Side-chain edits to a minibinder against a DUF4252 domain-containing protein

The starting design was a 73-residue, three-helix minibinder set against a DUF4252 domain-containing protein from a Clostridiaceae bacterium. All structures and binding outcomes described here were computed, and no measurement supports them.

Target sequence: MKTTWTRVISGILLMSLIFSASACQREHSSDEDDNDQVVEPIDFDDFVDIMDDLGYGMYKNYAGENVDEAYYAYSEDYKYVVMVEYYDEKSDAKDEINDMIKELDEAKRDEDFEGSIKKSGKGNYKKIVVNGEFEDYVDNFYGEMYVVIIRSDEMILMVFAQDTGKSYIKEVDKVVEELGY

Starting binder sequence: NGNRVYTIPEMYEKLMAALEEALRKAAETTSPEEKKENRKLADFLIRFIIVLLGFGGMSEEGRAEKAAELFAQ

Predicted starting complex, target first:
């Protein structure tokens, strides 16, 4: 009885960590003065227009200490979720996505997650594609999940579905592409 | 009115309505596949409703009680 609710609460807390984990103060970060092309964060007004055109309903979320603004968007059938956070500083978003990577890698190493975690991007940009299944009643996650996580400067964007079926992957990938990533 | 961005309470009401609809479809259908899909959607919605309540300031204990209520449906 209470064990089941402890697992549910742990899953809820981890989801909160993904979007509102406390970030360190601005760390030493090597921002090289490089002329390479930069992937820019989507402007919020453009984000709203794209979500509206795709038929997603949006709400403004609570913004944590290091987060300037946070939003969720849900598809009309509630099968897909988009989350976007604009952090106070680029280093805050960088620290957050590195923490997410660490947690995902630990989950796979510990056999709490079975599937793929693909990472790409460089400089101001990171893209993570998670495709697999978390063990049932794992403290942090459970079940099938297809997730694309994007960092661009101070922005972290996440698009996901609680299913790894082909149609779910296709819709998540389509939303990511419509947002410019 | 064309409000494109909802508040947390507004989104809570929409998620609760979606949960009721998923549970109703699961109860009414004769298709095992549709039943399974709607039960899965209900579980997904419950988890996000609980996350939303946490962002709205509900305590860990309050969220546990609400989760028990929703999963009992």
């Amino acid at each position: 009885m209470k064990t089941t609710w402890t697992r549910v609460i742990s899953g809820i807390l981890l989801m909160s960590l993904i979007f509102s984990a406390s970030a360190c103060q601005r760390e030493h970060s090597s921002d090289e003065d490089d002329n390479d092309q930069v992937v820019e964060p989507i402007d919020f007004d453009d984000f709203v227009d794209i979500m509206d055109d795709l038929g997603y309903g949006m709400y403004k979320n609570y913004a944590g200490e290091n987060v300037d603004e946070a939003y969720y968007a849900y598809s009309e059938d509630y099968k897909y979720v988009v989350m976007v956070e604009y952090y106070d500083e680029k280093s805050d978003a960088k620290d957050e996505i590195n923490d997410m990577i660490k947690e995902l890698d630990e989950a796979k190493r510990d056999e709490d997650f079975e599937g793929s975690i693909k990472k790409s991007g460089k400089g101001n940009y990171k893209k993570i594609v998670v495709n697999g299944e978390f063990e049932d009643y794992v403290d942090n996650f459970y079940g099938e999940m297809y997730v694309v996580i994007i960092r661009s400067d101070e922005m972290i964007l996440m698009v996901f579905a609680q299913d790894t079926g082909k149609s779910y992957i296709k819709e998540v990938d389509k939303v990511v592409e419509e947002l410019g990533y | 009115n064309g409000n494109r961005v909802y508040t947390i309470p507004e989104m809570y009401e929409k998620l609760m309505a979606a949960l009721e609809e998923a549970l109703r479809k699961a109860a009414e259908t004769t298709s095992p596949e549709e039943k399974k899909e709607n039960r899965k959607l209900a579980d997904f919605l419950i988890r996000f409703i609980i996350v939303l309540l946490g962002f709205g300031g509900m305590s860990e204990e309050g969220r546990a009680e609400k989760a028990a209520e929703l999963f009992a449906q």

The binder's N-terminal loop ran along the target strand spanning Gly57 to Lys60, joined to it by backbone hydrogen bonds. Helix 1 rested on target Tyr59, Tyr74 and Tyr78. Helix 2 crossed the target's sheet, presenting binder Phe44, Phe48 and Phe55, while helix 3 met the target's N-terminal helix near Trp5.

In the first trial, Leu15Arg+Ala18Gly+Phe71Leu was predicted to diminish binding greatly. Binder Leu15 had touched target Tyr74 and Tyr78, Ala18 target Tyr78, and Phe71 target Trp5 and Val8. The variant could not be placed reliably, leaving no new contacts to inspect. Added charge, a looser helix or lost nonpolar surface could each have contributed.

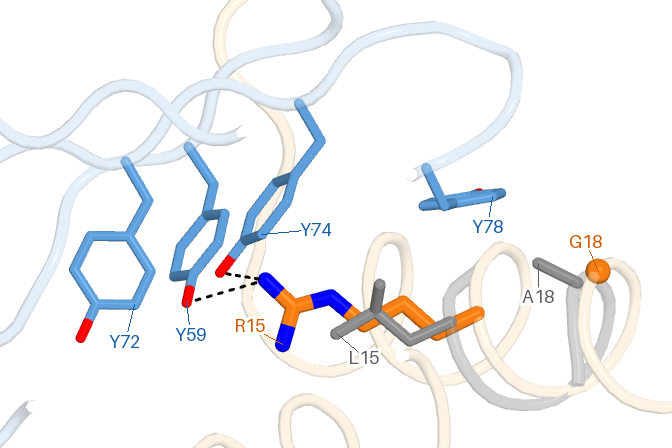
Leu15Arg and Ala18Gly near target Tyr59, Tyr74 and Tyr78, with old side chains gray, new ones orange and target residues blue. In every panel, a dashed line is a polar contact in that particular model; a bond that most other predictions lack is treated as absent in the text.

Val5Ile+Phe44Tyr+Arg47Tyr gave a binder computed to be comparable to the running best. In the loop, binder Ile5 gained target Phe44 and Met58 but left Lys60. On helix 2, Tyr44 gave up target Val81 and Phe160 while hydrogen bonding to the Gln162 backbone, and Tyr47 traded target Tyr142 and Gln162 for Val8 and Ile12. Gains and losses apparently cancelled.

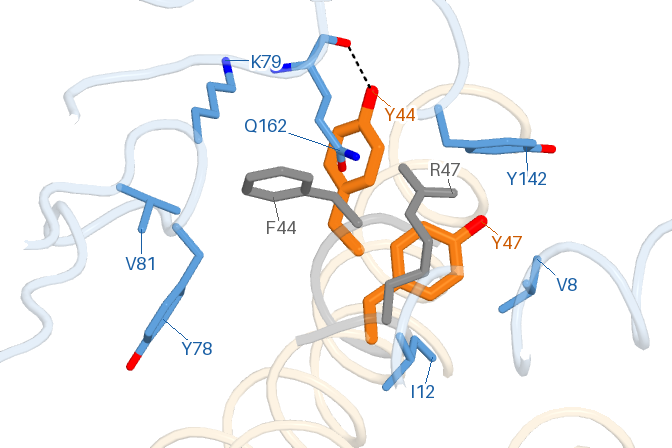
Arg47Tyr and Phe44Tyr with target Val8, Ile12, Val81, Tyr142 and Gln162.

Carrying Phe44Trp, the binder roughly matched the running best in modelled binding. The indole kept target Phe160 and Gln162, exchanged Val81 for Met145 and hydrogen bonded to the Tyr78 backbone. The site seemed to accommodate a larger ring without rewarding it.

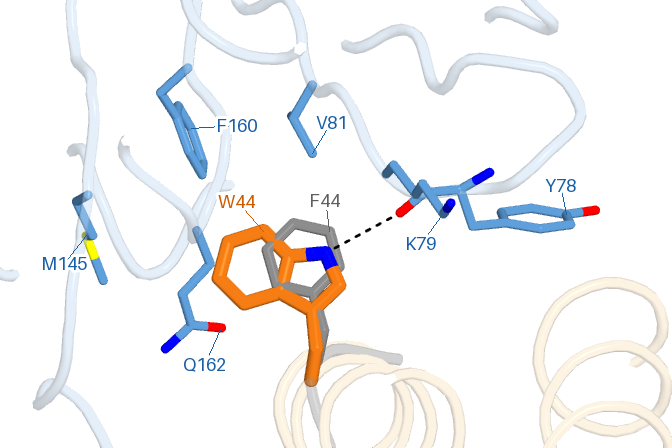
Phe44Trp among target Tyr78, Val81, Met145, Phe160 and Gln162.

In the Arg47His variant, the predicted hold on the target was essentially unchanged. Histidine replaced the hydrogen bond to target Gln162 with bonds to Tyr137 and Tyr142, suggesting that these polar partners were interchangeable.

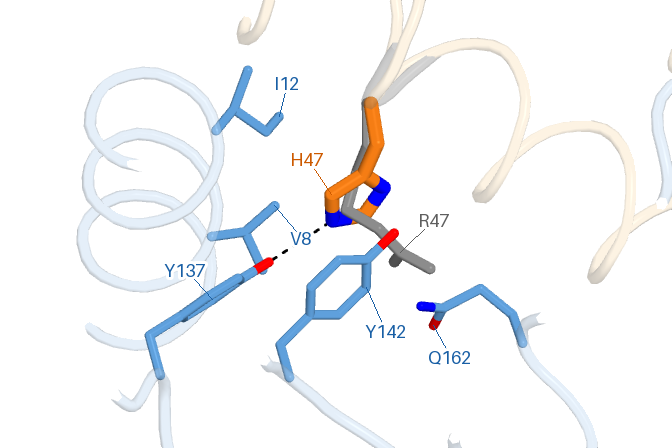
Arg47His beside target Tyr137, Tyr142 and Gln162.

With Ala68Glu in helix 3, engagement was expected to be preserved. Glutamate lay against target Trp5 as alanine had, and its charge found no partner.

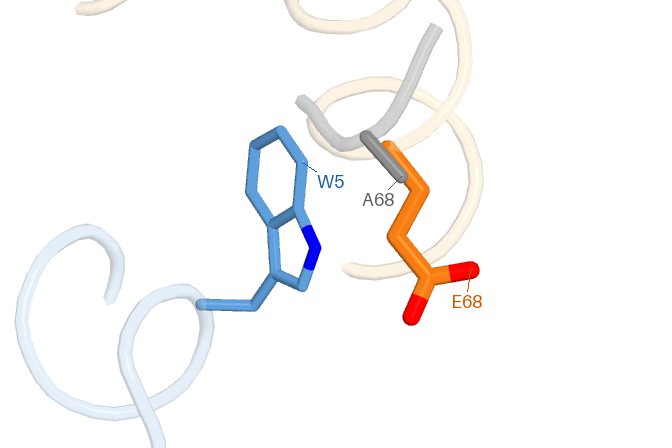
Ala68Glu next to target Trp5.

The Lys14Arg+Leu15Arg+Ala64Gly variant was predicted to bind more weakly than the running best, and its placement was uncertain. Binder Lys14 had only grazed target Tyr78, and Ala64 target Trp5 and Ile9, whereas Leu15 had sat against two target tyrosines. Leu15Arg, shared with the first trial, was a plausible cause but was never tested alone.

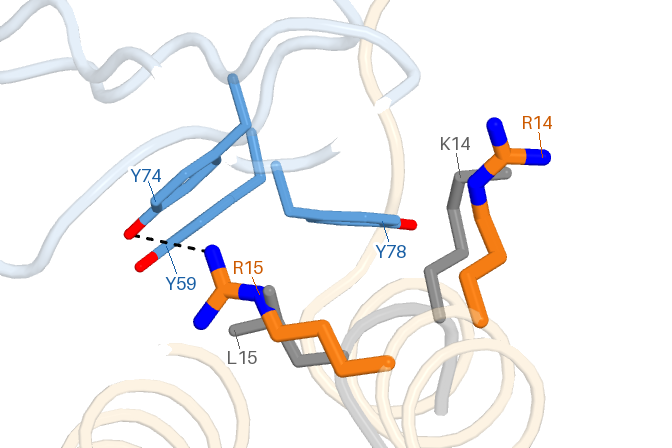
Leu15Arg and Lys14Arg near target Tyr59, Tyr74 and Tyr78.

According to the model, Phe48Ser greatly enhanced binding, and it became the running best. The helix 2 phenylalanine had contacted target Met15, Tyr74, Val81 and Phe160; serine kept only Tyr74, to which it hydrogen bonded. The pose shifted, bringing binder Phe44 onto target Tyr74, binder Val51 onto target Tyr72, and binder Arg4 into a backbone bond with target Met58, although its salt bridge to Asp49 broke. Despite its many contacts, the ring may have kept the helix from settling.

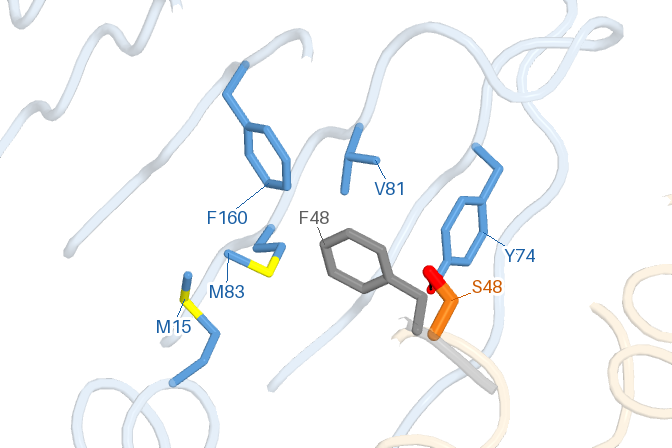
Phe48Ser with target Met15, Tyr74, Val81, Met83 and Phe160.

Ser59Glu, in the loop before helix 3, yielded a weaker predicted binder than the running best. Neither residue steadily touched the target, yet binder Phe44 lost target Gln162 and binder Phe55 lost target Tyr59 and Tyr62. The effect was presumably indirect, since serine often caps the start of a helix.

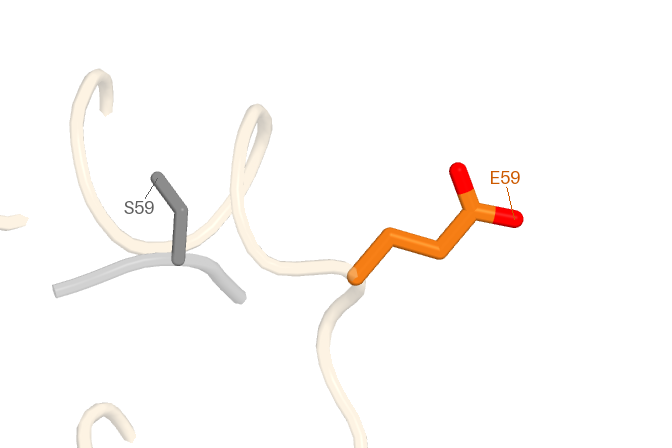
Ser59Glu, with the old binder laid onto the new pose and no target residue close enough to draw.

The binder bearing Ala68Gly underperformed the running best in computed binding. A faint contact with target Trp5 vanished, as did that between binder Phe55 and target Tyr62. Because glutamate had been tolerated here earlier, glycine's poor helix propensity was a plausible explanation.

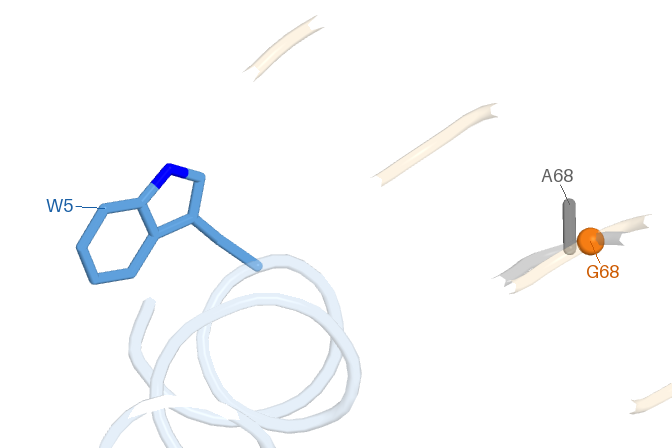
Ala68Gly beside target Trp5.

With Val5Ile+Leu15Phe+Phe55Asp, the modelled hold was stronger, and all three edits were carried forward. Binder Ile5 touched target Met58 as valine had, while Phe15 spanned target Tyr74 and Tyr78, where leucine had reached only Tyr78. Late in helix 2, Asp55 gave up target Tyr62 and Tyr72, stayed against Asn61 and hydrogen bonded to Tyr59. Aromatic packing and the polar contact might both have helped, but neither was isolated.

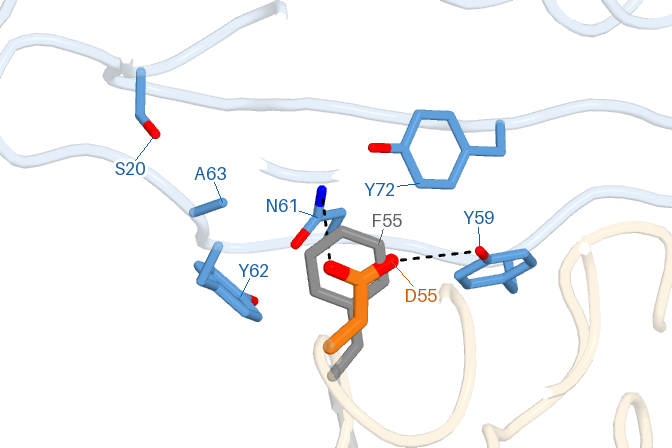
Phe55Asp among target Tyr59, Asn61, Tyr62 and Tyr72.

When the binder took on Ala64Tyr, its predicted engagement stayed about the same. The helix 3 tyrosine rested on target Ile9 and Leu13, which alanine had merely brushed, so extra contact at this edge seemed to count for little.

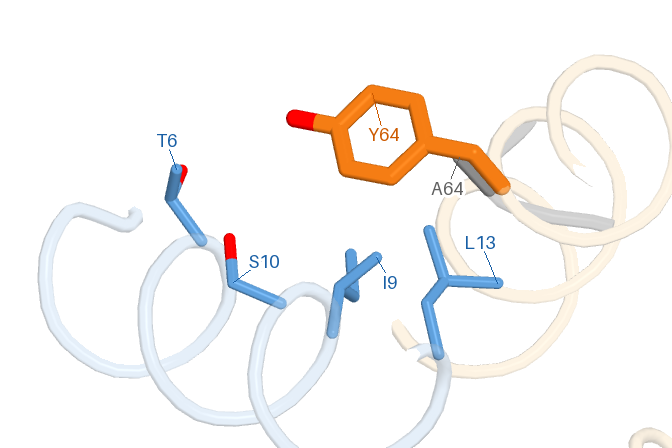
Ala64Tyr near target Ile9 and Leu13.

The Tyr6Met+Val51Arg+Leu52Met variant was expected to bind more strongly and became the running best. Binder Met6 preserved the backbone bond to target Met58 and added packing against it. On helix 2, Arg51 kept target Met15 and exchanged Tyr72 for Met83, while Met52 retained target Tyr59. Binder Arg4 recovered its salt bridge to target Asp49, although its backbone bond to Met58 and the bond from binder Asp55 to target Tyr59 were lost. Flexible side chains may have fitted this surface better, though their individual contributions were unresolved.

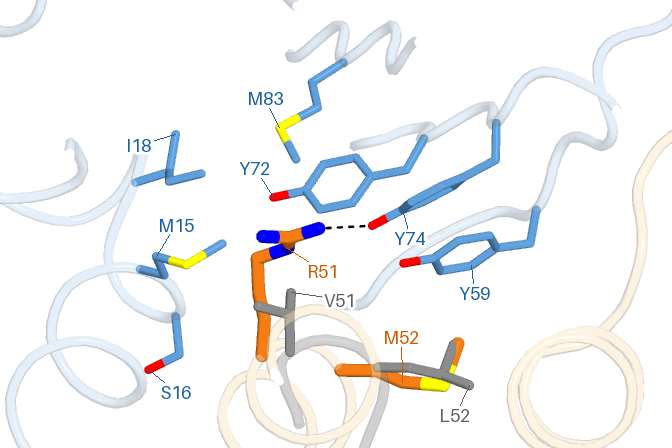
Val51Arg and Leu52Met with target Met15, Tyr59, Tyr72 and Met83.

By the model's account, Arg51Tyr sharply diminished binding. Tyrosine kept target Met15 and hydrogen bonded to Tyr72 but lost Met83, and binder Arg47 lost its packing against target Tyr137. A rigid ring perhaps fitted less readily than flexible arginine or the earlier, smaller valine.

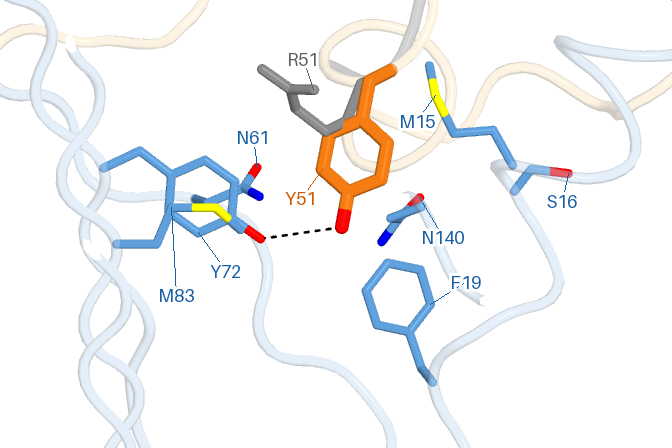
Arg51Tyr among target Met15, Tyr72 and Met83.

Met6Phe+Ser48Ala+Met52Ala produced a weaker computed binder than the running best. Binder Phe6 kept its backbone bond but no longer packed against target Met58, Ala48 could not hydrogen bond to target Tyr74, and Ala52 offered target Tyr59 less surface. The salt bridge from binder Arg4 also disappeared. Any of these losses could have mattered.

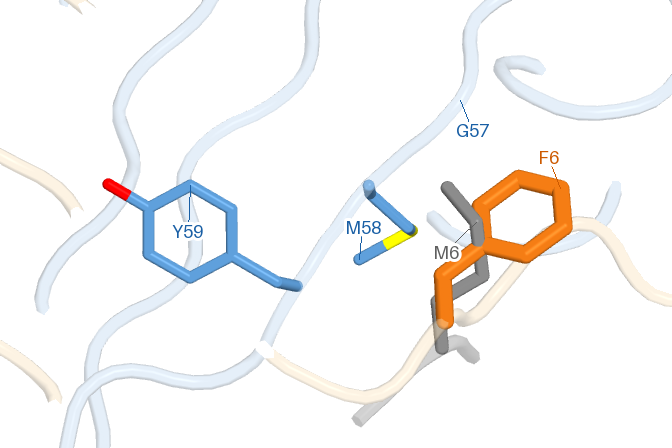
Met6Phe alongside target Gly57, Met58 and Tyr59.

Carrying Lys14Phe in helix 1, the binder fell far short of the running best in predicted binding. Both residues only skimmed target Tyr78, so local contacts did not explain the drop. Farther away, binder Arg4, Met6 and Ile8 lost target Val48, Gly57 and Asn61, respectively.

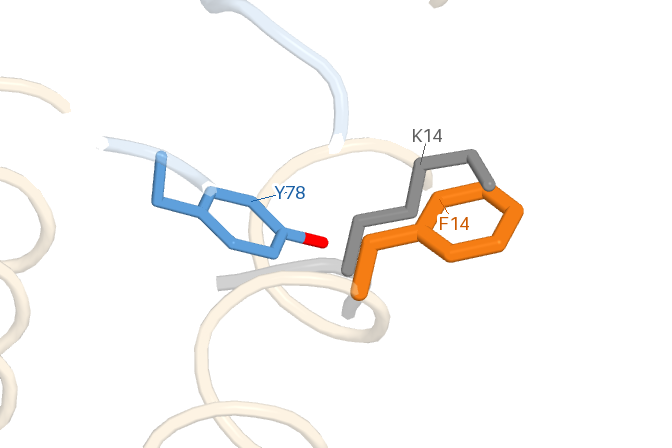
Lys14Phe near target Tyr78.

In the Arg47Ala+Ser48Thr+Phe71Val variant, the computed hold was about the same. Binder Ala47 lost arginine's hydrogen bond to target Tyr137 and most of its packing, Thr48 touched target Tyr74 without a hydrogen bond, and Val71 kept target Trp5 but not Val8. None of the lost interactions appeared essential, unless the edits compensated for one another.

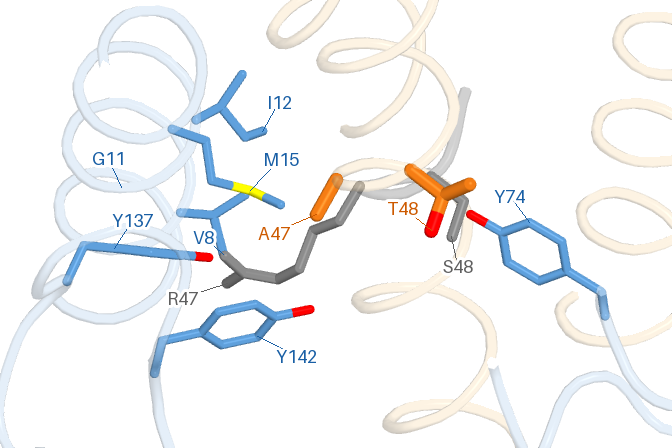
Arg47Ala and Ser48Thr with target Ile12, Met15, Tyr74, Tyr137 and Tyr142.

With Ile5Tyr+Glu60Val+Ala64Leu, engagement was predicted to be severely impaired. Binder Tyr5 added target Tyr71 to isoleucine's contacts, while on helix 3 Val60 retained target Leu13 and Leu64 lay against target Ile9 and Leu13. Meanwhile binder Ile8 lost target Asn61 and Tyr62, and binder Arg51 lost target Met83. The new side chains may have disturbed the fit, though no single edit could be blamed.

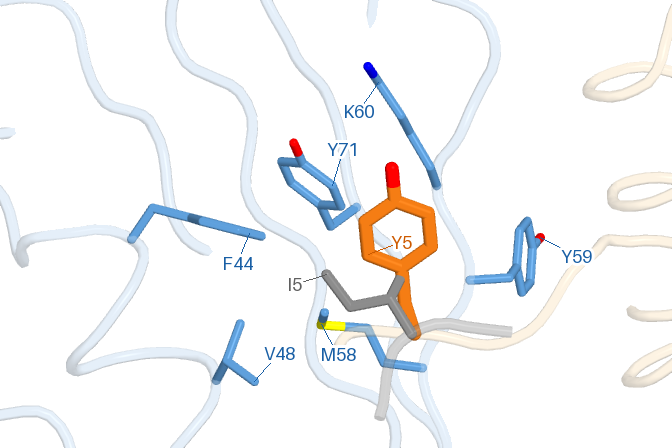
Ile5Tyr with target Phe44, Met58, Tyr59, Lys60 and Tyr71.

The best design overall carried Val5Ile+Tyr6Met+Leu15Phe+Phe48Ser+Val51Arg+Leu52Met+Phe55Asp. It had a confidently modelled interface and was predicted to bind far better than the starting design.

Final binder sequence: NGNRIMTIPEMYEKFMAALEEALRKAAETTSPEEKKENRKLADFLIRSIIRMLGDGGMSEEGRAEKAAELFAQ

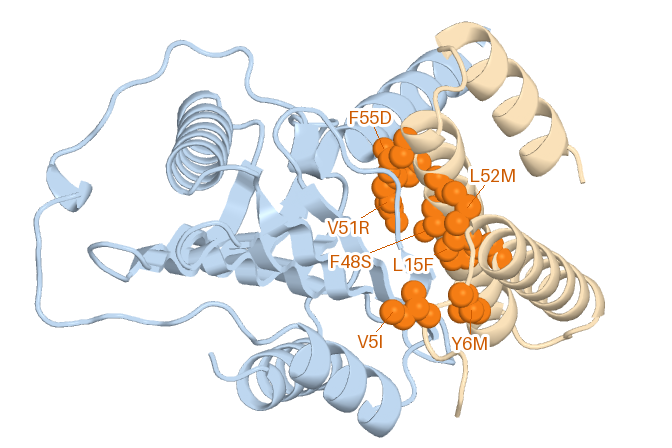
The final complex, with the target pale blue, the binder pale orange and side chains differing from the start as orange spheres.

Taken together, the predictions favored a binder that paired its backbone with target Met58 and covered target Tyr59, Tyr74 and Tyr78 with nonpolar side chains, supplied by binder Ile8, Met11, Phe15, Leu45 and Met52. The clearest preference was for a small residue in place of phenylalanine at binder position 48, facing target Tyr74, next to an aromatic residue at 44. Flexible Arg51 suited target Met15 and Met83. Binder Ile5, Met6 and Asp55 were favored only within combined edits, with Asp55 finally hydrogen bonding to target Asn61. Binder Arg4 and Lys40 flanked the interface with salt bridges to target Asp49 and Asp163, while position 47 accepted varied chemistry.

The predictions disfavored binder Tyr51, Phe14, Glu59 and Gly68 and, less certainly, Arg15. Added bulk against the target's N-terminal helix brought no predicted gain, and several binder positions with little or no target contact still proved sensitive to editing.